The target is arylmalonate decarboxylase from Burkholderiales.

Target sequence: MIPKRIGILIPSTNTSVEADFKWVTSKAVTAHSERLAIPDGAMTPAFLDQMNQDLAAKVASVASASMDLIAYACTSGSFYRGPAWDEQVHALVQRTAHLPCVTTSTAVMDAFQALDIQRISVITPYPQWTNDKLAAYYGQQGMDVLGVHGDVRAAAQGHRAINDQDPDEIIQFALDHFDRDAQALFCSCTAWRAAECVTALEAALGVPVITSNQATIWAALRQLDMLHAAQPLGRLFTRSAVC

Starting minibinder sequence: GLSREEKKEKFVEIMLETYEIIKEEGGDESFEELKRRANTPEKLEEIFKKIFDEVSEENIELLLNAKTPEGLIYLFDDFVGKYLKKEREREKRR

Predicted structure:
């Protein structure tokens, strides 16, 4: 049997998306990365333009290995530019590679829809300005974002340190800041080891937990009809298997 | 260890230095809002002193011990972002 292949486009410093794909899926589905070079400096529109420079060439490069789907696993463009950015990425992948495409931000919205979630509590490793953009992104799409709490401890040591933040710290931060009026917890950042926290957090909070990488993997597998090839990661995977 | 006043002085110094780094590299919308509200160096310093009084001891220590420009910028964006959000909320209540 020929395995399904997912091309992933990730920021060059990200080590979590690949690890989570490997951890969640099986030999029947493999992920293959093409990396978006992170420029130096502050997160600005110019920074985002530089990181996404030559995106069509990056898509073509990873697609040359006969991918079944392209996943764009970076969310900062969505927060800065809104859903129009996700549409632009989708169109670029279609023009360049003629493949189905998932962006992490749309995968998260799809996860909320699949579980009938409107009211969310959010944690991130981001600074306040990014969290405000995140809240606006989901709010304009009909989500009731009850709060967004950023844990900046990892990023204070450099942006690569987010990849290394201990899941136990992420769990405790979630427990400390979860708004009990929420239907779900959303842990936002593709660099964060949050997928490892889903089972423990769902047990502790009694609500679904959605993470950026969990939702990305879920959406990609759903589109390929390969959800059966993954370990059941939280209520998202279990509940969506019925639908 | 440093007294709280010594920490405040060092905190403000680091924030002013980080401001100049972001100014050189080009800031985001939060940075541009800060620039509009702090049109003199004295007003900028006042804002950073006020931010110090609002930031937790743990986060003060994160800034004082930060070793990379990326980390400093991250903390700057967080502290300034929280300050500006509170200021916008106060203005809405008036």
């Amino acid at each position: 049997m020929i395995p399904k292949r997912i091309g992933i486009l990730i920021p060059s410093t990200n080590t979590s998306v690949e690890a989570d794909f490997k951890w969640v899926t099986s030999k029947a589905v493999t992920a293959h990365s093409e990396r978006l070079a992170i420029p130096d400096g502050a997160m600005t529109p110019a920074f985002l333009d530089q990181m996404n420079q030559d995106l069509a060439a990056k898509v073509a490069s990873v697609a040359s290995a006969s991918m079944d789907l392209i996943a764009y696993a970076c969310t900062s463009g969505s927060f800065y530019r809104g859903p129009a950015w996700d549409e632009q990425v989708h169109a670029l992948v279609q023009r360049t590679a003629h493949l189905p495409c998932v962006t992490t931000s749309t995968a998260v919205m799809d996860a909320f829809q699949a579980l009938d979630i409107q009211r969310i509590s959010v944690i991130t490793p981001y600074p306040q300005w990014t969290n405000d953009k995140l809240a606006a992104y989901y709010g304009q799409q009909g989500m009731d974002v009850l709060g967004v709490h950023g844990d900046v401890r990892a990023a204070a040591q450099g942006h690569r340190a987010i990849n290394d933040q201990d899941p136990d710290e992420i769990i405790q931060f979630a427990l400390d800041h979860f708004d009990r009026d929420a239907q779900a917890l959303f842990c936002s950042c593709t660099a964060w080891r949050a997928a490892e926290c889903v089972t423990a957090l769902e047990a502790a909070l009694g609500v679904p937990v959605i993470t950026s990488n969990q939702a990305t993997i879920w959406a990609a597998l759903r589109q390929l009809d390969m959800l059966h090839a993954a370990q059941p990661l939280g209520r998202l995977f279990t509940r969506s298997a019925v639908c | 260890g440093l007294s709280r006043e010594e920490k405040k002085e060092k905190f403000v110094e680091i924030m002013l230095e980080t401001y100049e780094i972001i100014k050189e590299e080009g800031g985001d919308e939060s940075f541009e809002e800060l620039k509009r509200r702090a049109n003199t160096p004295e007003k900028l310093e006042e804002i950073f002193k006020k931010i110090f009084d609002e930031v937790s001891e743990e986060n003060i220590e994160l800034l004082l011990n930060a070793k990379t420009p990326e980390g400093l910028i991250y903390l700057f964006d967080d502290f300034v972002g929280k300050y500006l959000k509170k200021e916008r909320e106060r203005e809405k209540r008036r």

All structures and outcomes here are computed from models of the binding interface, and none is measured.

The first step, Asp28Trp/Ile73Tyr/Gly81Ile, appears to impair predicted binding to the target. In the starting binder, the loop residue Asp28 lies against target Trp129 and hydrogen-bonds to it. On helix 5, Ile73 rests on target Ala42 and Gly81 just grazes target Gln128. The variant cannot be placed reliably on the target, so its new contacts are unknown. Each substitution adds bulk at the interface, which suggests crowding, but none can be singled out. The starting design remains the incumbent, the best design so far and the base for the next step.

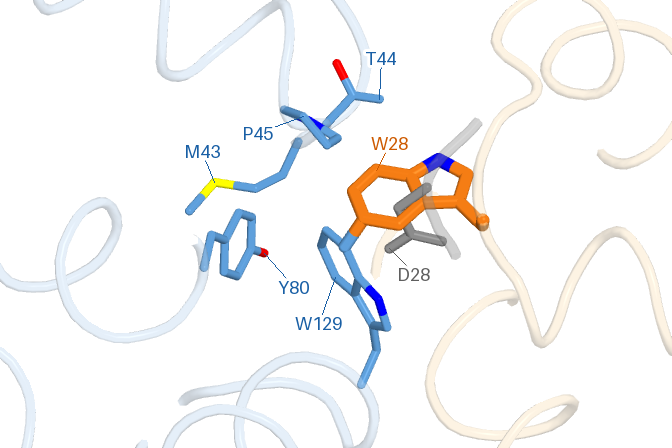
Binder Asp28Trp is shown near target Met43, Thr44 and Trp129, with the old side chain in gray, the new one in orange and target residues in blue. In every panel, a dashed line is a polar contact in that particular model; the description keeps to bonds found in a majority of the models.

The predicted affinity conferred by Glu25Lys/Asp28Pro exceeds that of the incumbent. Glu25, on binder helix 1, hydrogen-bonds to the backbone of target Ala42, whereas Lys25 finds no lasting partner. In the binder loop, Pro28 gives up the aspartate's contacts with target Trp129 and settles against target Ala42. The lost hydrogen bonds therefore seem dispensable. Proline may help by stiffening the loop and offering a nonpolar surface to the alanine, though its share cannot be separated from the charge reversal at position 25. Both substitutions are carried forward.

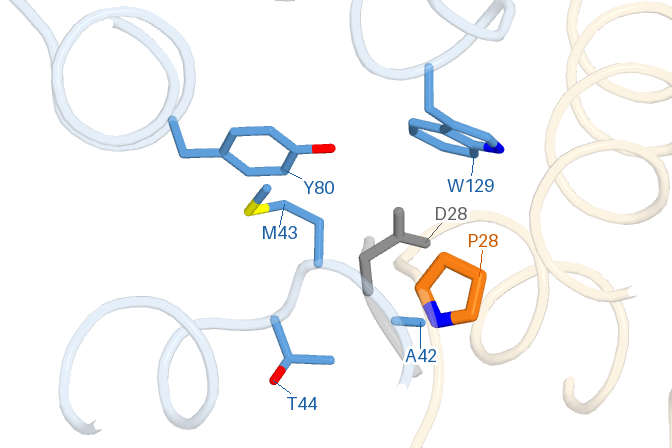
Binder Asp28Pro is shown with target Ala42, Met43, Thr44 and Trp129.

Applied to the incumbent, Lys82Leu disfavors binding in the model. This helix 5 position lies against target Gln128 with either side chain, so the contacts alone do not explain the loss. Leucine is shorter and uncharged, and it may be a poorer neighbor for the polar amide of a glutamine. The binder keeps Lys82.

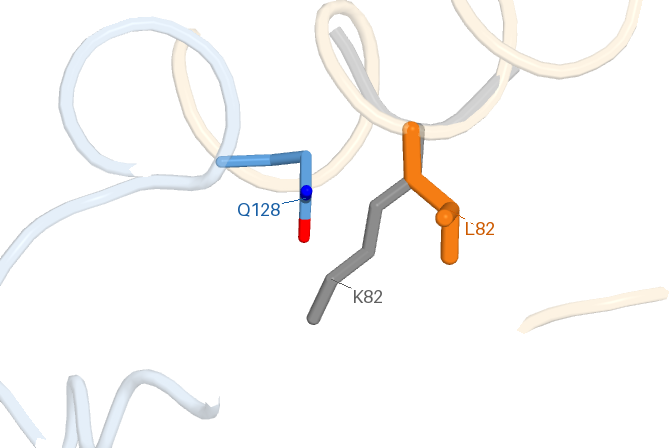
Binder Lys82Leu is shown beside target Gln128.

The Ile73Val variant is set against the incumbent, and its computed binding is about the same. Valine is a methylene smaller than isoleucine, yet it still reaches target Ala42 from helix 5. Either branched, nonpolar side chain seems sufficient to cover this small patch. With nothing clearly gained, Ile73 stays.

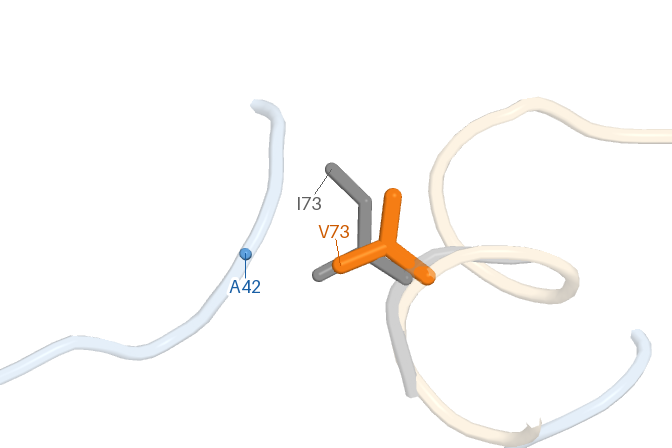
Binder Ile73Val is shown beside target Ala42.

The Glu58Val/Glu70Asn/Leu75Val variant should, by prediction, bind less tightly than the incumbent. On binder helix 4, Glu58 only brushes target Arg153, and Val58 has no persistent contact. On helix 5, Glu70 leans on target His159 and hydrogen-bonds to its backbone, while Asn70 bonds to the backbone of target Gly41 instead. Binder Leu75 spans target Val152 and Ala156, but the shorter Val75 reaches only the alanine. Thinner hydrophobic packing is a plausible cause, although this step does not isolate it. All three substitutions are dropped.

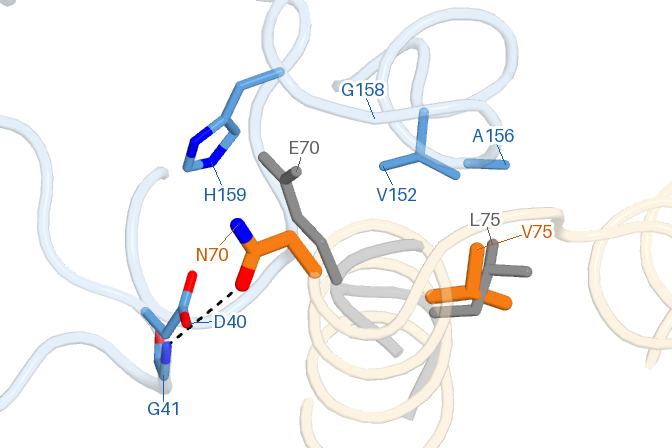
Binder Glu70Asn and Leu75Val are shown with target Gly41, Val152, Ala156 and His159.

Relative to the incumbent, Gly27Leu/Pro28Asn is predicted to bind about the same. In the binder loop, Gly27 skims target Ala42, Met43 and Thr44, and Leu27 skims only the threonine. Asn28 trades the proline's contact with target Ala42 for one with target Trp129. Elsewhere, binder Lys25 and Ile73 come to rest on target Gly41, binder Tyr74 leaves target Tyr126, and binder Glu70 approaches the like charge of target Asp40. These gains and losses may cancel. The incumbent is unchanged.

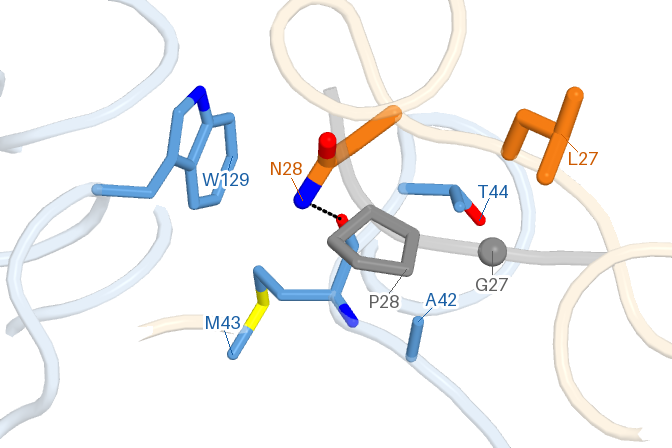
Binder Gly27Leu and Pro28Asn are shown with target Ala42, Met43, Thr44 and Trp129.

Asp78Leu appears to impair predicted binding severely. From helix 5, Asp78 fits against target Pro127 and Val152 and hydrogen-bonds to the backbone of target Gln128. With leucine in its place, no dependable bound arrangement emerges. Leucine has a similar branched shape but no side-chain oxygen to accept a hydrogen bond, so it could leave a backbone amide covered and unpaired. Because the substitution comes alone, it is direct evidence that the modelled interface depends on Asp78, which is retained.

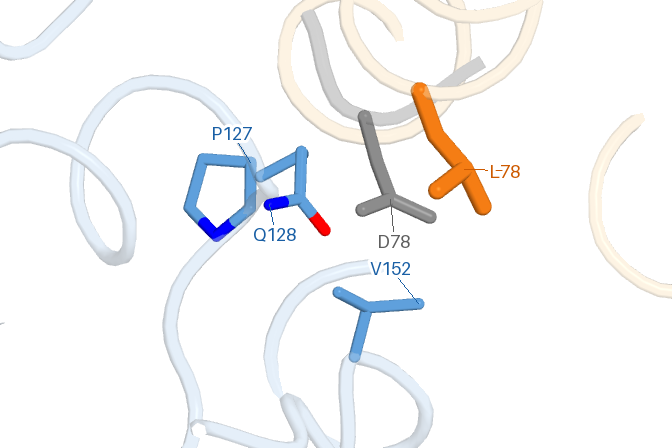
Binder Asp78Leu is shown with target Pro127, Gln128 and Val152.

The modelled affinity conferred by Tyr74Leu/Asp78Gly trails that of the incumbent by a wide margin. Binder Tyr74, a helical turn from Asp78, hydrogen-bonds to the backbone of target Pro125 and sets its ring among target Tyr126, Pro127, Val152 and Ala155. The variant's position on the target is too uncertain to assign contacts. Glycine removes the carboxylate at position 78 and may also loosen the helix. Given the previous step, losing the aspartate could account for the result, so little can be concluded about Leu74. Neither substitution is kept.

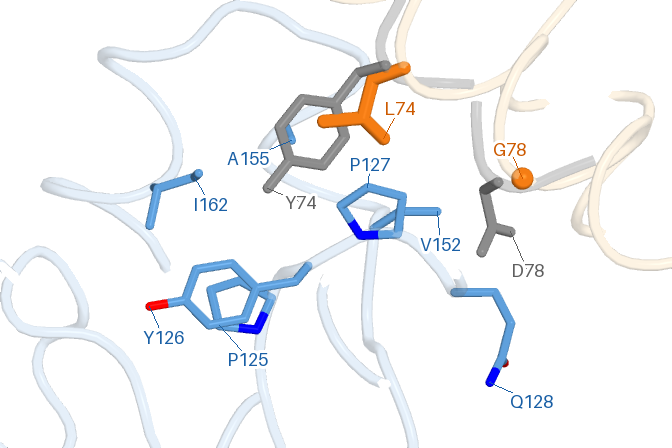
Binder Tyr74Leu and Asp78Gly are shown with target Pro125, Tyr126, Pro127, Gln128, Val152 and Ala155.

Applied to the incumbent, Glu70Ser is roughly neutral for predicted binding. The serine loses the glutamate's packing and backbone hydrogen bond with target His159, and only lightly touches target Gly158 and His159. That bond seems to be worth little, perhaps because water can replace it at little cost. The contrast with binder Asp78 suggests that hydrogen bonds to the target's backbone differ widely in value. Glu70 stays.

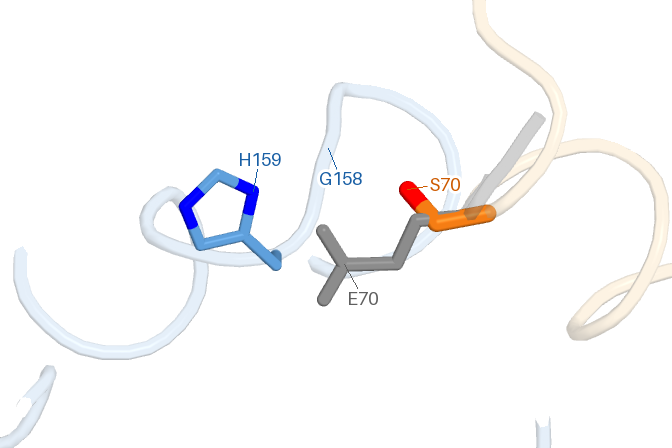
Binder Glu70Ser is shown with target Gly158 and His159.

The Leu62Val/Tyr74Gln/Lys85Tyr variant is set against the incumbent, and its predicted binding is far inferior. In the incumbent, Leu62 on helix 4 lies along target Arg153, Tyr74 occupies the surface around target Pro127 and Ala155, and Lys85 on helix 5 forms a salt bridge with target Asp132. The step shortens a nonpolar side chain, exchanges a ring for a flexible amide and removes a paired charge. Any of these could contribute, and the variant yields no trustworthy complex from which to tell them apart. The incumbent stands.

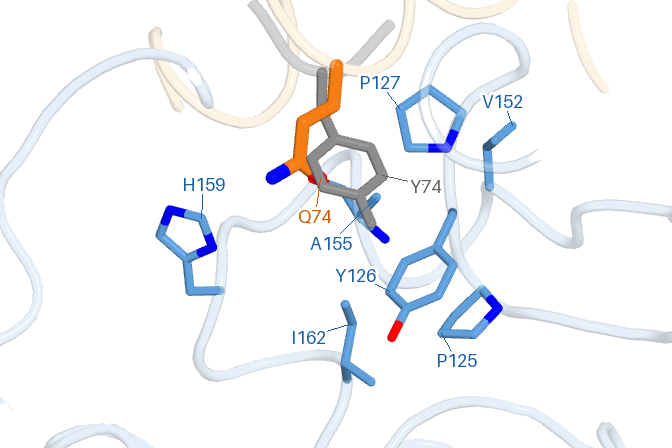
Binder Tyr74Gln is shown with target Pro125, Tyr126, Pro127, Val152 and Ala155.

The Glu33Asp/Ile47Leu variant is expected to bind about as well as the incumbent. Glu33, on binder helix 2, touches target Trp129, and the shorter aspartate no longer holds that contact. Position 47, on binder helix 3, makes no consistent contact with either side chain. The glutamate's contribution to covering the tryptophan thus appears minor. Neither substitution is carried forward.

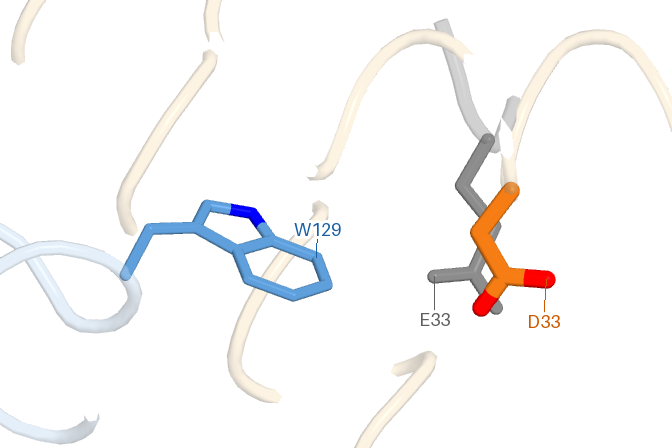
Binder Glu33Asp is shown near target Trp129.

Relative to the incumbent, Ser30Asp is predicted to bind better. Ser30, on helix 2, sits against target Trp129. Asp30 only grazes that ring in this model, but binder Pro28 now meets it. The benefit may therefore be indirect: aspartate is often favorable near the start of a helix, and it could settle the preceding loop so that the proline lies against the indole. Ser30Asp joins the incumbent.

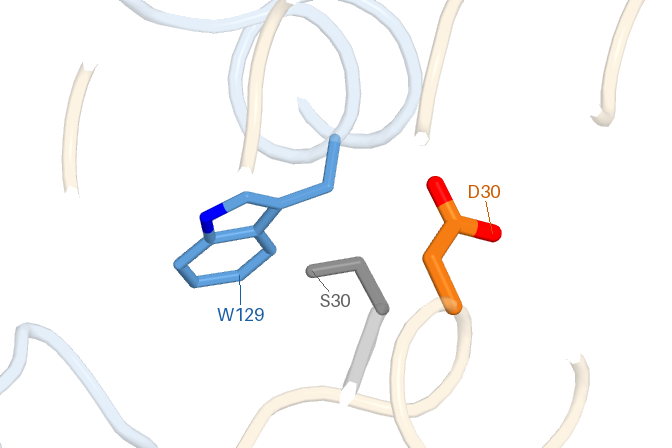
Binder Ser30Asp is shown near target Trp129.

Glu29Asp/Lys82Asn appears to impair modelled binding greatly. Glu29, on binder helix 2, forms a salt bridge with target Lys133. Asp29 has the same charge but less reach, and it hardly meets the lysine. Binder Asn82 still contacts target Gln128, though without the length or charge of lysine. The broken salt bridge may matter, and the earlier loss with Lys82Leu suggests that position 82 contributes too. Both substitutions are discarded.

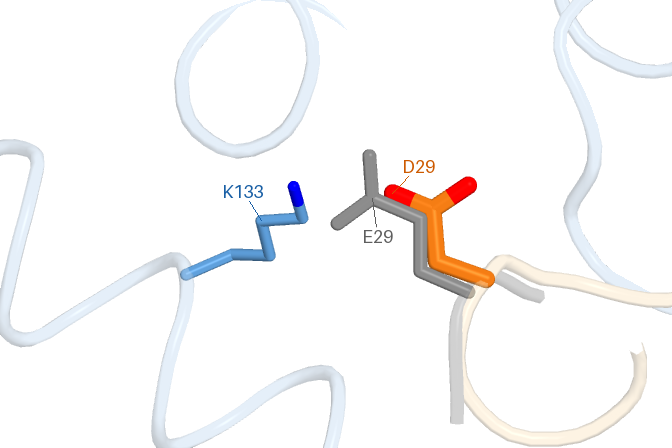
Binder Glu29Asp is shown near target Lys133.

The computed affinity conferred by Thr68Pro/Tyr74Ala/Asp77Glu exceeds that of the incumbent. Thr68, in the binder loop before helix 5, has only glancing contact with target Ala156, Gln157 and Gly158, and Pro68 has none that persists. Tyr74 at this stage covers target Tyr126, Pro127 and Ala155, of which Ala74 keeps only Ala155. Glu77 lies against target Pro127 and Trp129, as the aspartate does.

The new contacts arise elsewhere. Binder Phe31 meets target Trp129, binder Asn65 makes a backbone hydrogen bond with target Gln157, and binder Ala66 rests on target Ala156. One reading is that replacing the large ring with a small, helix-favoring alanine lets the binder seat more closely, while proline shapes the loop. No variant separates these effects, and all three substitutions are carried forward.

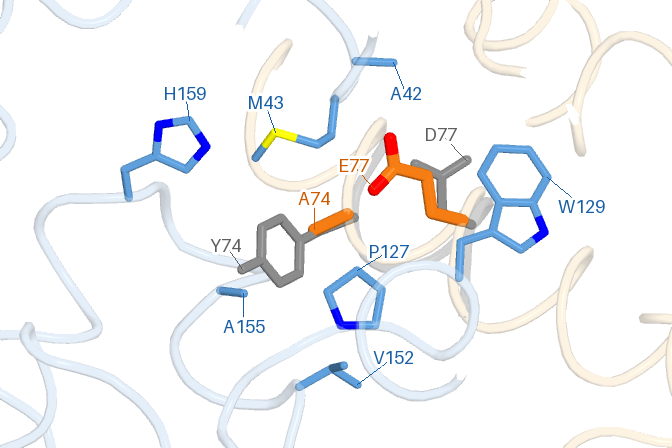
Binder Tyr74Ala and Asp77Glu are shown with target Pro127, Trp129, Val152 and Ala155.

Applied to the incumbent, Glu89Lys is essentially binding-neutral in the prediction. The position lies toward the end of binder helix 5, and neither side chain engages the target in a sustained way. The charge reversal probably goes unnoticed for lack of a nearby partner. Glu89 stays.

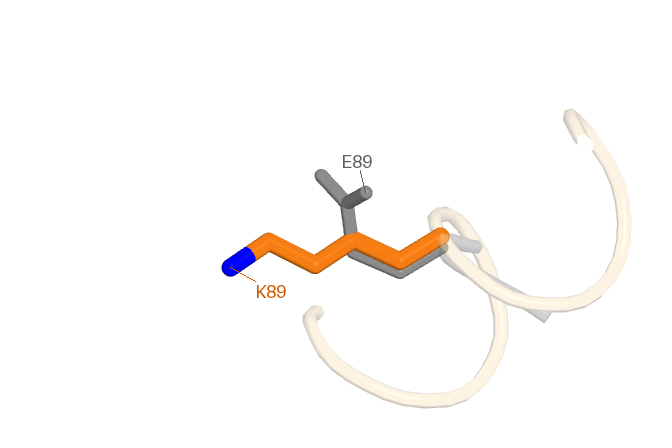
Binder Glu89Lys is shown with no target residue close enough to be drawn.

The Lys25Arg/Ala74Glu/Lys82Gly variant is set against the incumbent, and its modelled binding is much inferior. Arg25, like the lysine, merely brushes target Asp40 and Gly41. Glu74 keeps the contact with target Ala155 and adds a hydrogen bond to target His159. Meanwhile Gly82 all but loses target Gln128, and binder Ile73 comes away from target Ala42. Removing Lys82 is a likely cost, especially with a glycine in the helix, and a larger, charged residue at position 74 may disturb the fit despite its new bond. None of the three is kept.

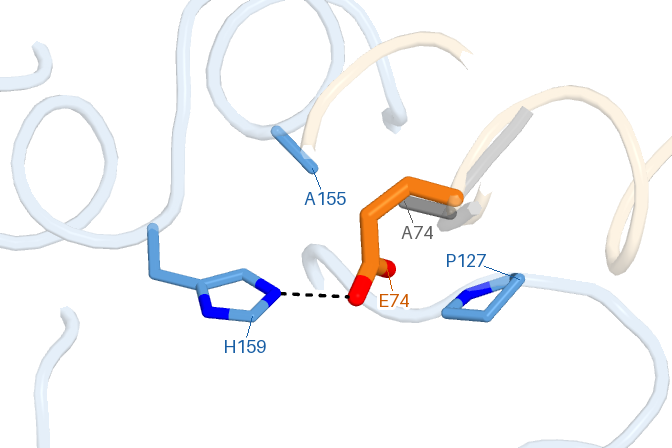
Binder Ala74Glu is shown with target Pro127, Ala155 and His159.

The Phe31Tyr/Ala74Arg variant is expected to bind less tightly than the incumbent. On binder helix 2, Tyr31 preserves the phenylalanine's contact with target Trp129. Arg74 retains target Ala155, extends to target Pro127 and hydrogen-bonds to the backbone of target Gly41. Binder Asp30 also gains a hydrogen bond to target Trp129. These added contacts do not explain the decline. Partly burying the arginine's charge or the tyrosine's hydroxyl may cost more than the new bonds return. Phe31 and Ala74 remain.

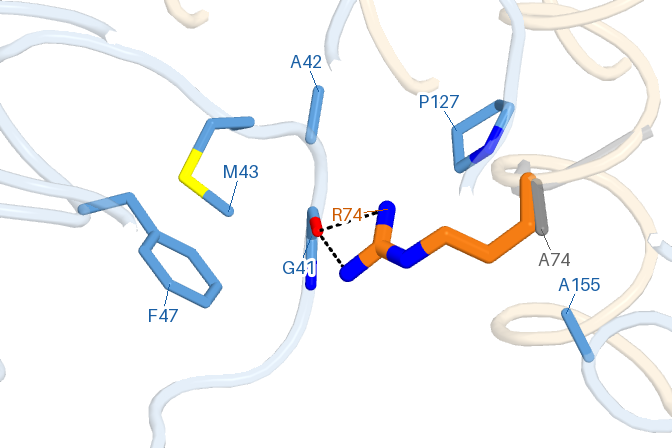
Binder Ala74Arg is shown with target Gly41, Ala42, Pro127 and Ala155.

Relative to the incumbent, Lys82Arg is predicted to bind about equally well. Arginine lies against target Gln128 just as lysine does. Leucine at this position loses ground on its own, and asparagine and glycine each belong to variants that fare far worse. Together these results suggest a preference for a long, positively charged side chain, even though no salt bridge is seen here. Lys82 stays.

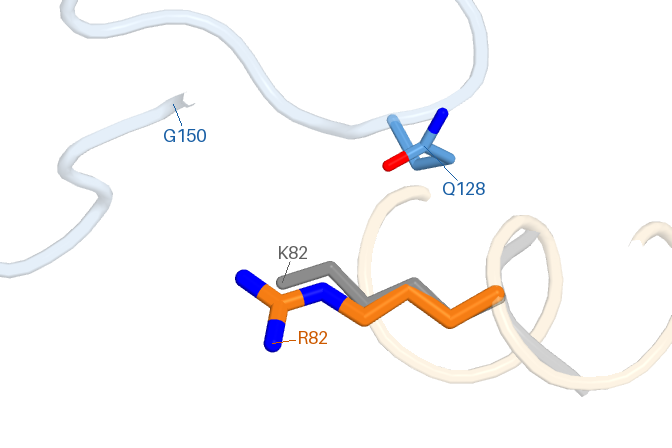
Binder Lys82Arg is shown with target Gln128 and Gly150.

The best design overall is the incumbent carrying Glu25Lys/Asp28Pro/Ser30Asp/Thr68Pro/Tyr74Ala/Asp77Glu. It is predicted to bind far better than the starting design, and its interface is modelled with confidence.

Final sequence: GLSREEKKEKFVEIMLETYEIIKEKGGPEDFEELKRRANTPEKLEEIFKKIFDEVSEENIELLLNAKPPEGLIALFEDFVGKYLKKEREREKRR

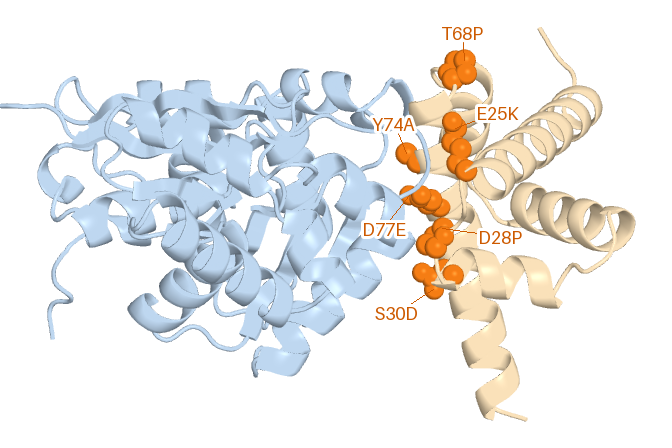
The whole final complex is shown with the target in pale blue, the binder in pale orange and the side chains that differ from the start as orange spheres.

The predictions favor a binder that lays helix 5 across target Pro127, Gln128 and the nonpolar patch of Val152, Ala155 and Ala156. The best-supported needs are an aspartate at binder position 78, hydrogen-bonded to the backbone of target Gln128, and lysine or arginine at position 82 beside the same glutamine. Evidence from combined substitutions is weaker, but it favors a small residue at binder position 74, leucines at 62 and 75 against target Arg153 and the nonpolar patch, and Lys85 paired with target Asp132. Isoleucine or valine serves at binder position 73, over target Ala42.

The models also favor surrounding target Trp129 with largely nonpolar surface. In the final complex, binder Pro28, Asp30, Phe31, Phe76, Glu77 and Val80 all lie against it, and Asp30 improves predicted binding when introduced alone. Binder residues 65 to 67 add packing and backbone hydrogen bonds at target Ala156 and Gln157, while binder positions 33, 47, 70 and 89 tolerate the substitutions tried.

The predictions argue most clearly against replacing binder Asp78 or putting a shorter, uncharged residue at 82. With less certainty, they disfavor shortening binder Glu29 or Leu75, adding bulk at 28, 73 and 81 together, and placing a long, charged side chain at 74, even one that makes a new hydrogen bond.